Mutating a nanobody against an HNH nuclease domain

The surface covered by the starting nanobody was made up of a short helical stretch, the loop that follows it, and a second loop near the target's C-terminus. It mixed leucines and a pair of tyrosines with polar side chains. The target was an HNH nuclease domain-containing protein from Eubacteriales.

Target sequence: MEAEFNYDLEGSTSTILETERIVKIRKPNKKIGDNLKLLYGYRCQICGQLIGEEFGSHIVEAHHIDYFVSSLNNDASNQLIVCPNHHSIIHDTNPVFDRRRLLYIYKNGLEQKLILNQHLYKARR

Starting nanobody: QVQLVETGGGLVQAGGSLRLSCAASGNTSGINSMGWYRQAPGKQRELVAAIVIDGSAFYADSVQGRFTISRDNAKNAVYLQMNSLTPEDTAVYFCNALRLGSSSSRDIGIYWGQGTQVTVSS

Residues are numbered sequentially along each chain, without an antibody numbering scheme. All structures and changes in binding were computed, not measured. Each trial was built on and compared with the parent sequence, meaning the best design up to that point.

In the starting model, the binder's CDR1 and CDR2 lay along target Asn35, Leu38 and Leu39. CDR3 reached from target Tyr40 and Arg43 across to Leu116 and Gln118, while the framework touched target Gln118 and Tyr121.

Trial 1 combined Asn96Phe and Ser103His in CDR3. Versus the parent sequence, this variant was probably the weaker binder. The binder's Asn96 had hydrogen-bonded to target Gln118, which a phenylalanine side chain cannot do, and Ser103 had made backbone hydrogen bonds to target Arg43 and Leu50. The variant had no reliable pose, so its contacts could not be read.

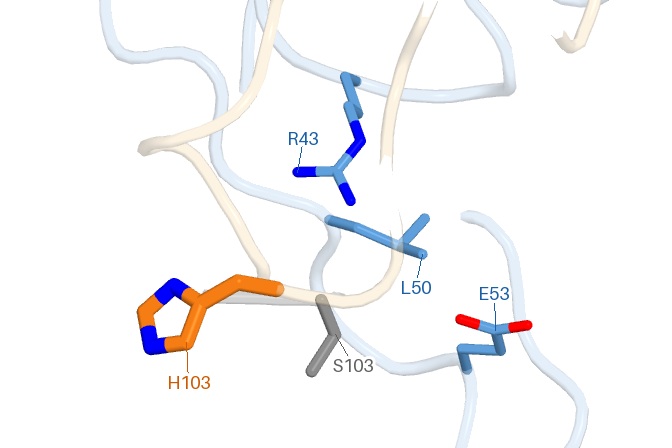
Ser103His laid onto the parent's pose near target Arg43, Leu50 and Glu53, with the old side chain gray, the new one orange and target residues blue. Here and below, any dashes link polar atoms that lie close in one sampled model; the text follows the consensus of the predictions, so the two can differ.

With Leu98Glu and Ile108Leu in trial 2, predicted affinity went down. In CDR3, Leu98 had packed on target Tyr40 and Gln118, and Ile108 on target Gly48 and Leu116. No convincing complex emerged. Burying a carboxylate in place of leucine seemed the likelier cost, although the two mutations were not separated.

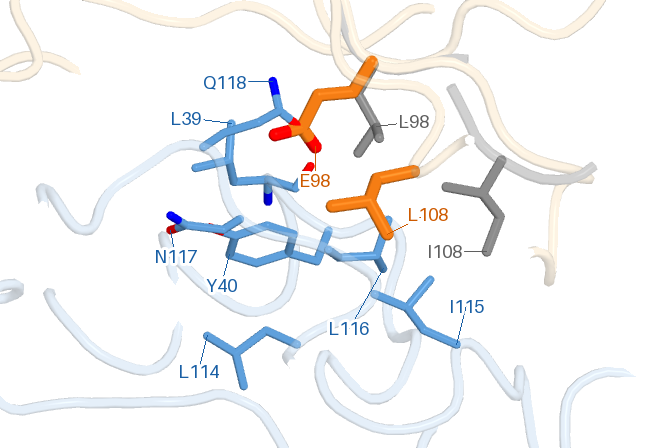
Leu98Glu and Ile108Leu laid onto the parent's pose near target Tyr40, Leu116 and Gln118.

Trial 3 looked at Asn96Gln with Ser102Trp, and the prediction was reduced binding. Glutamine kept the amide that had bonded to target Gln118 but moved it outward, and tryptophan added bulk where the binder's backbone had met target Arg43. Either might have spoiled the fit, but the pose was too uncertain to tell.

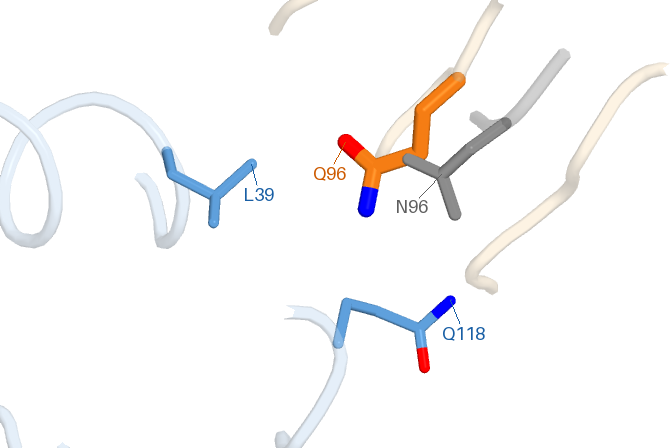
Asn96Gln with target Leu39 and Gln118.

In trial 4, Ser103Thr with Arg106Ala was expected to bind worse than the parent sequence. Threonine put a branch beside the backbone that had bonded to target Arg43 and Leu50, while the binder's Arg106 had held no steady contact. With no dependable model of the variant, the cause remained open.

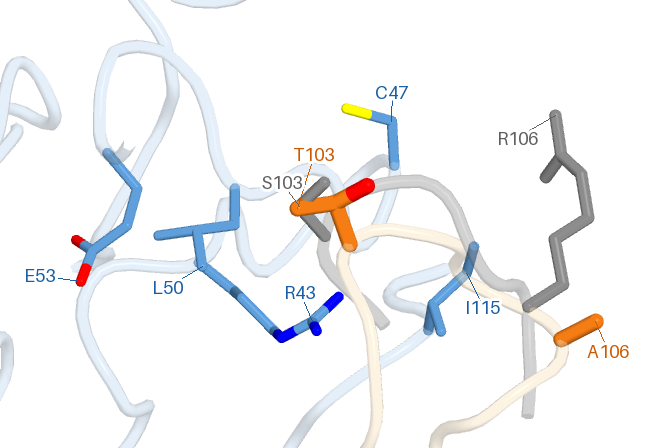
Ser103Thr and Arg106Ala with target Arg43, Leu50 and Glu53.

For Leu98Thr and Leu100Ser, in trial 5, the calculation gave weaker binding. These CDR3 leucines had rested on target Tyr40 and Gln118, and on target Arg43, respectively. The variant could not be placed with confidence, perhaps because small hydroxyl side chains offered too little nonpolar surface.

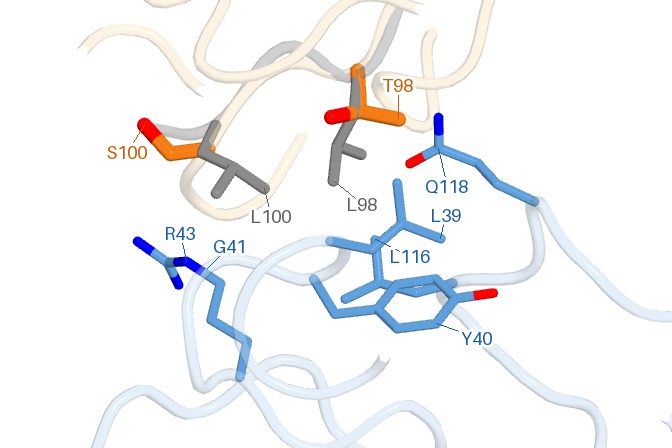
Leu98Thr and Leu100Ser laid onto the parent's pose near target Tyr40, Arg43 and Gln118.

Trial 6 brought together Val52Ala, Asp54Asn, Ser103Thr and Ile108Val. Versus the parent sequence, this was probably the stronger binder, and all four were carried forward. In CDR2, Ala52 touched target Leu39 as well as Leu38, and Asn54 hydrogen-bonded to target Asn35 and packed on Leu38, where aspartate had made no steady contact. A smaller residue and a neutral amide plausibly let the loop settle against the helix.

In CDR3, Thr103 only grazed target Arg43 and Leu50, and Val108 moved from target Gly48 and Leu116 to Arg43. Elsewhere, binder Ser33 gained packing on target Leu39, while binder Tyr37 gained a hydrogen bond to target Gln118 and Ala50 packed on it. No single mutation could be credited.

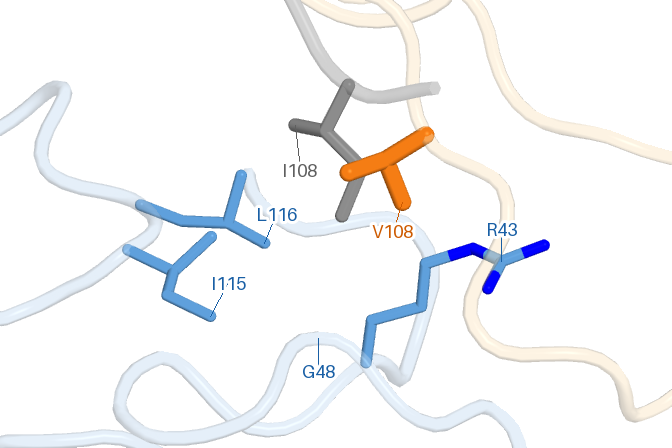
Ile108Val with target Arg43, Gly48 and Leu116.

With Asn32Tyr, Ser33Thr, Leu98Ile and Thr103Ala in trial 7, predicted affinity fell sharply. The binder's Asn32 and Thr103 had been marginal contacts, but Ser33 in CDR1 had bonded to the backbone of target Leu39 and to Gln118, and Leu98 had packed on target Tyr40. Branching close to the backbone at those two sites may have been awkward, though no reliable pose was available to show it.

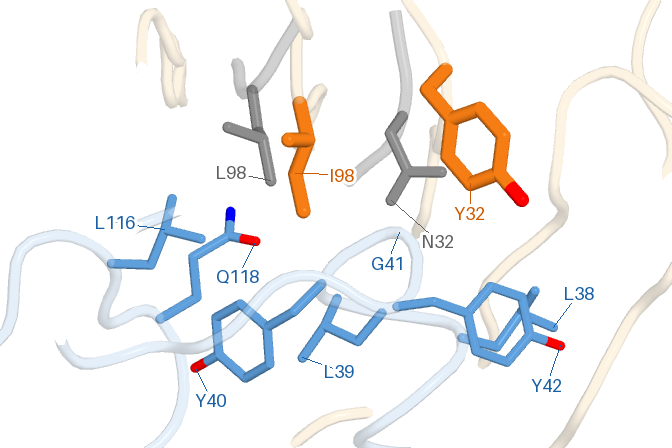
Leu98Ile and Asn32Tyr with target Leu38, Leu39, Tyr40 and Gln118.

Trial 8 looked at Ala50Leu, Asn96Lys, Ser105Asn and Asp107Ile, and the prediction was greatly reduced binding. The binder's Ala50 and Asn96 had both met target Gln118, so larger side chains could have crowded it. Ser105 had bonded through its backbone to target Arg43, which Asp107 only brushed. The variant found no convincing placement.

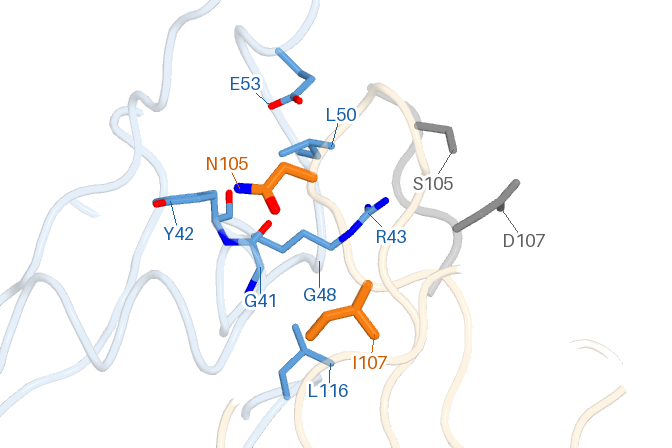
Asp107Ile and Ser105Asn laid onto the parent's pose near target Arg43, Leu50 and Glu53.

In trial 9, Leu98Lys with Leu100Ile was expected to bind far worse than the parent sequence. Leu98 had lain on target Tyr40, and Leu100 on target Gly41 and Arg43. The pose was unreliable, but a charge at a nonpolar contact looked more disruptive than an exchange of leucine for its isomer.

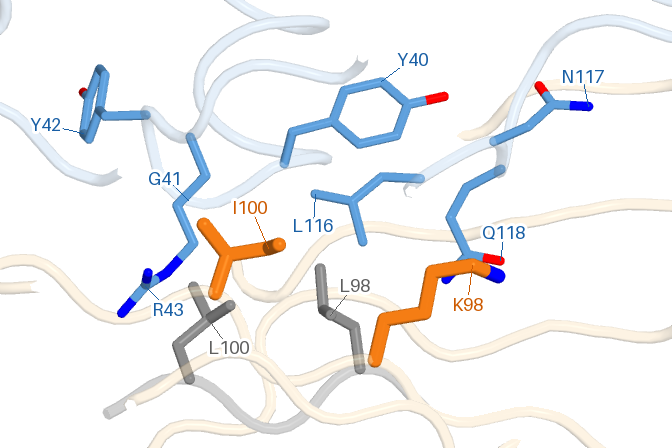
Leu100Ile and Leu98Lys laid onto the parent's pose near target Tyr40, Gly41 and Arg43.

For Leu100Ile and Arg106Glu, in trial 10, the calculation gave tighter binding, and both entered the parent sequence. Ile100 kept the contact with target Gly41 but no longer packed on Arg43. The binder's Arg106 had leaned on target Gln49, whereas Glu106 made a backbone hydrogen bond to target Arg43. A negative charge near that arginine may have helped, although no salt bridge appeared. Since Ile100 was acceptable here, suspicion for trial 9 fell more firmly on Lys98.

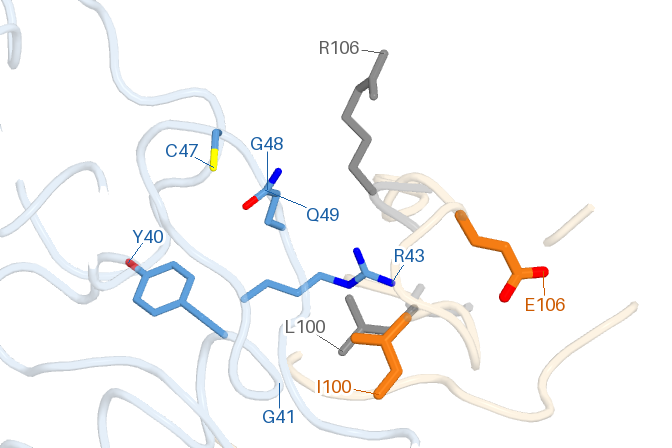
Leu100Ile and Arg106Glu with target Gly41, Arg43 and Gln49.

Trial 11 combined Ala52Val, Asn54Asp, Ala57Thr and Glu106Ser. Versus the parent sequence, this was probably a much weaker binder. It docked differently: binder residues 52 and 54 left the target helix for Tyr121, and Ser106 lost the bond to target Arg43 and only brushed target Asn6. Position 57 made no steady contact either way. Reverting the CDR2 pair may have loosened the hold on the helix, but the loss of Glu106 confounded that reading.

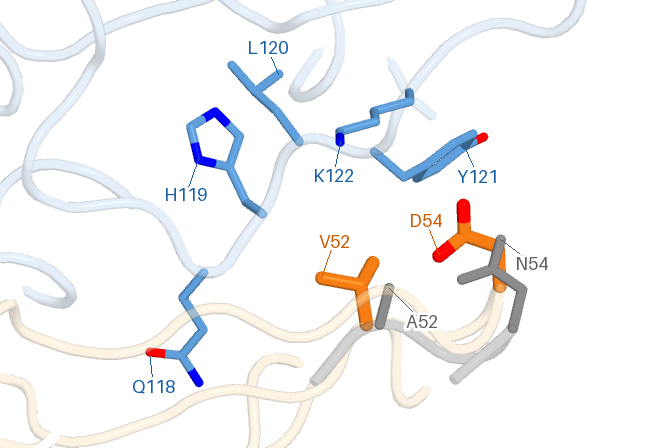
Ala52Val and Asn54Asp, with the old binder laid onto the new pose, near target Gln118, Tyr121 and Lys122.

With Phe58Ile and Ile100Glu in trial 12, predicted affinity dropped steeply. Phe58 in CDR2 had nestled among target Asn35, Leu36, Leu39, Ala76 and His119, a largely nonpolar site that isoleucine would presumably fill less well. Glutamate meanwhile replaced a hydrophobic contact with target Gly41. No trustworthy pose resulted.

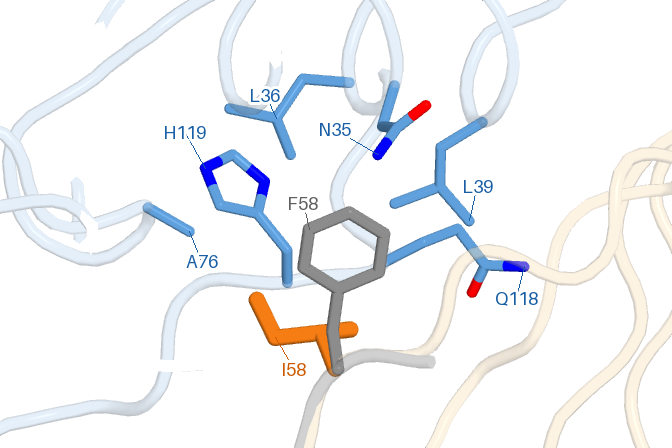
Phe58Ile laid onto the parent's pose near target Asn35, Leu36, Leu39, Ala76 and His119.

Trial 13 looked at Asn54Asp with Phe58Leu, and the prediction was much poorer binding. Asp54 lost the contacts with target Asn35 and Leu38, and Leu58 kept only Asn35 from the ring's former surroundings. The pose shifted, and the framework's Tyr37, Gln44 and Leu47 lost their contacts with target Asn117, Lys122 and Gln118, respectively. This suggested that CDR2 helped to position the whole nanobody.

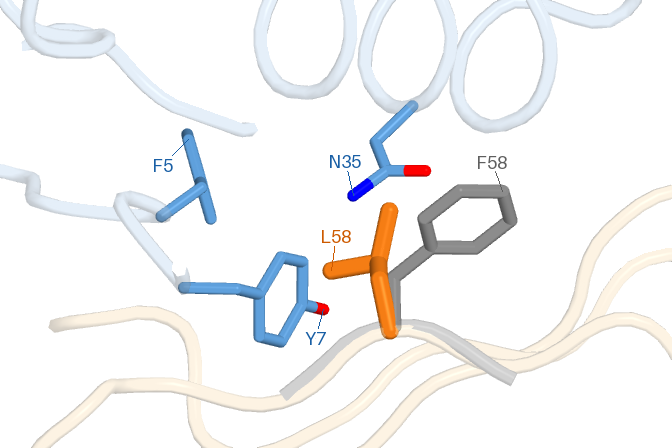
Phe58Leu, with the old binder laid onto the new pose, near target Phe5, Tyr7 and Asn35.

In trial 14, Ala50Gly with Ile100Met was expected to bind better than the parent sequence, and both were kept. Met100 packed on target Tyr40 instead of Gly41, and its flexible, sulfur-containing chain plausibly suited the aromatic ring. Gly50 in CDR2 all but gave up contact with target Gln118, and binder Tyr37 lost its hydrogen bond to that residue, so the contacts explained the gain only in part.

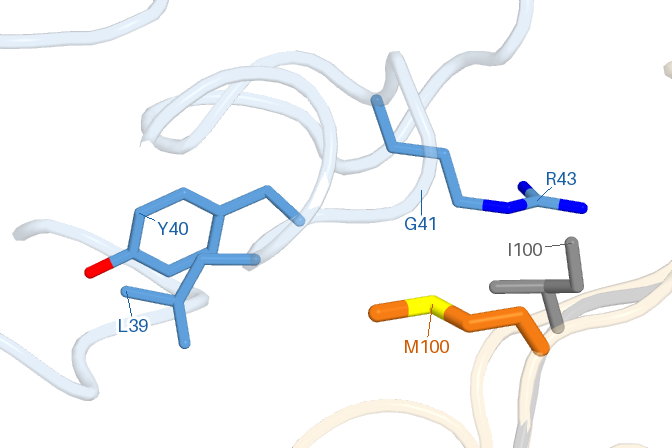
Ile100Met with target Leu39, Tyr40, Gly41 and Arg43.

For Asn32Asp, Phe58Leu, Leu98Val and Glu106Asp, in trial 15, the calculation gave far weaker binding. The binder's Asn32 had only skimmed the target. The other mutations shrank side chains at established contacts: Phe58 in its site by the helix, Leu98 on target Gln118, and Glu106 beside target Arg43. Lost packing was a reasonable guess, but the pose was too uncertain to confirm it.

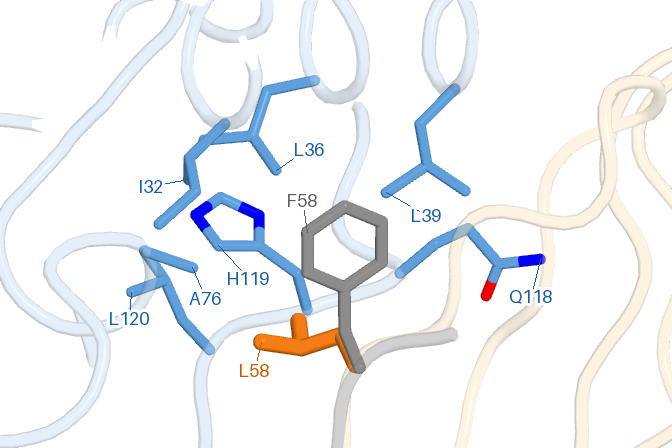
Phe58Leu laid onto the parent's pose near target Leu36, Leu39, Ala76 and His119.

Trial 16 paired Asn54Glu with Met100Val. Versus the parent sequence, this was probably much the weaker binder. Glu54 hardly reached target Leu38, and both it and binder Ser56 lost hydrogen bonds to target Asn35. Val100 left target Tyr40 to pack on Arg43 and bond to it through the backbone, while binder Leu98 picked up Tyr40. Those new contacts apparently did not make up for the losses, and the result again suggested that an acid at 54 suited the helix less well than asparagine.

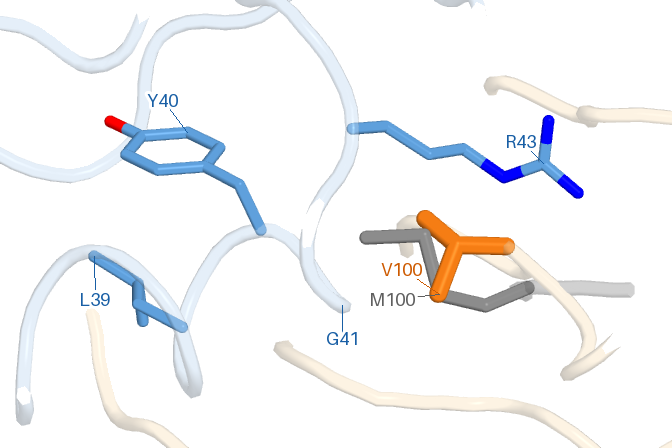
Met100Val with target Tyr40, Gly41 and Arg43.

With Ser102Trp and Thr103Tyr in trial 17, predicted affinity was far lower. The binder's Ser102 had only brushed target Leu50 and Glu53, while the Thr103 backbone had bonded to target Arg43. No reliable complex was obtained. Adjacent aromatics may have distorted this stretch of CDR3.

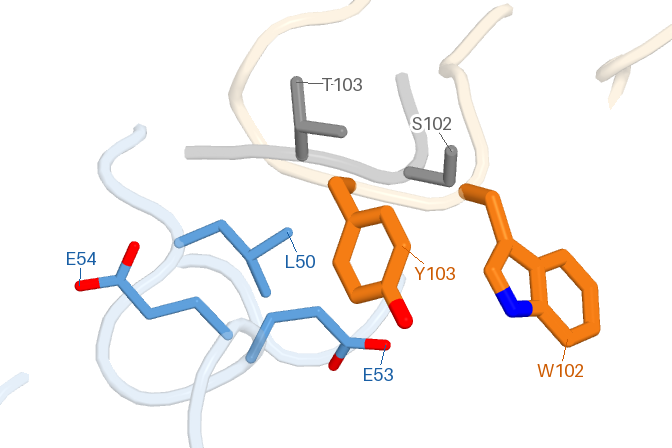
Thr103Tyr and Ser102Trp laid onto the parent's pose near target Leu50, Glu53 and Glu54.

Trial 18 looked at Ile51Leu with Ser104Ala, and the prediction was a large reduction in binding. The binder's Ile51 and Ser104 had scarcely touched target Leu39 and Leu50, respectively, and the variant had no dependable pose. The contacts did not explain this result.

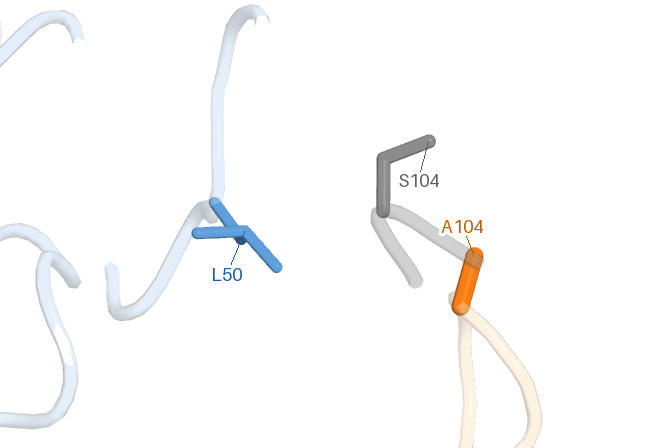
Ser104Ala laid onto the parent's pose near target Leu50.

The best design overall was the one from trial 14, carrying Ala50Gly, Val52Ala, Asp54Asn, Leu100Met, Ser103Thr, Arg106Glu and Ile108Val. It was predicted to bind far better than the starting nanobody, with a confidently modelled interface.

Final nanobody: QVQLVETGGGLVQAGGSLRLSCAASGNTSGINSMGWYRQAPGKQRELVAGIAINGSAFYADSVQGRFTISRDNAKNAVYLQMNSLTPEDTAVYFCNALRMGSTSSEDVGIYWGQGTQVTVSS

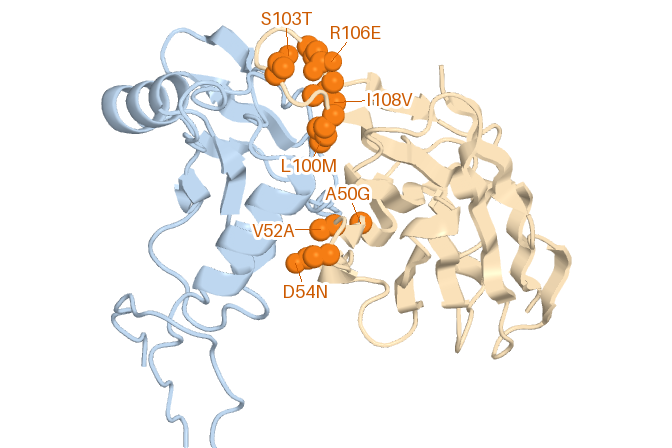
The final complex, with the target pale blue, the binder pale orange and the side chains that differ from the start shown as orange spheres.

Because mutations always came in groups, the preferences at single positions remained inferences. Along the target helix, the predictions favored the binder's aromatic Phe58 between target Leu36, Leu39, Ala76 and His119, small residues at 50 and 52, and neutral hydrogen-bonding side chains in Ser33, Asn54 and Ser56. At target Gln118 and Tyr40, they favored the short amide of Asn96, leucine at 98 and a long nonpolar residue such as methionine at 100. Target Arg43 was held by the CDR3 backbone at Gly101, Thr103 and Glu106, with Val108 and Ile110 covering target Leu116. The framework's Tyr37, Gln44, Leu47, Ala60 and Asp61 completed the interface along target Asn117 to Lys122.

The predictions argued against acids at binder position 54, aliphatic replacements for Phe58, polar or charged residues at 98 and 100, and aromatic bulk at 102 and 103. Every variant that replaced Asn96 or Leu98, even conservatively, was also predicted to bind worse.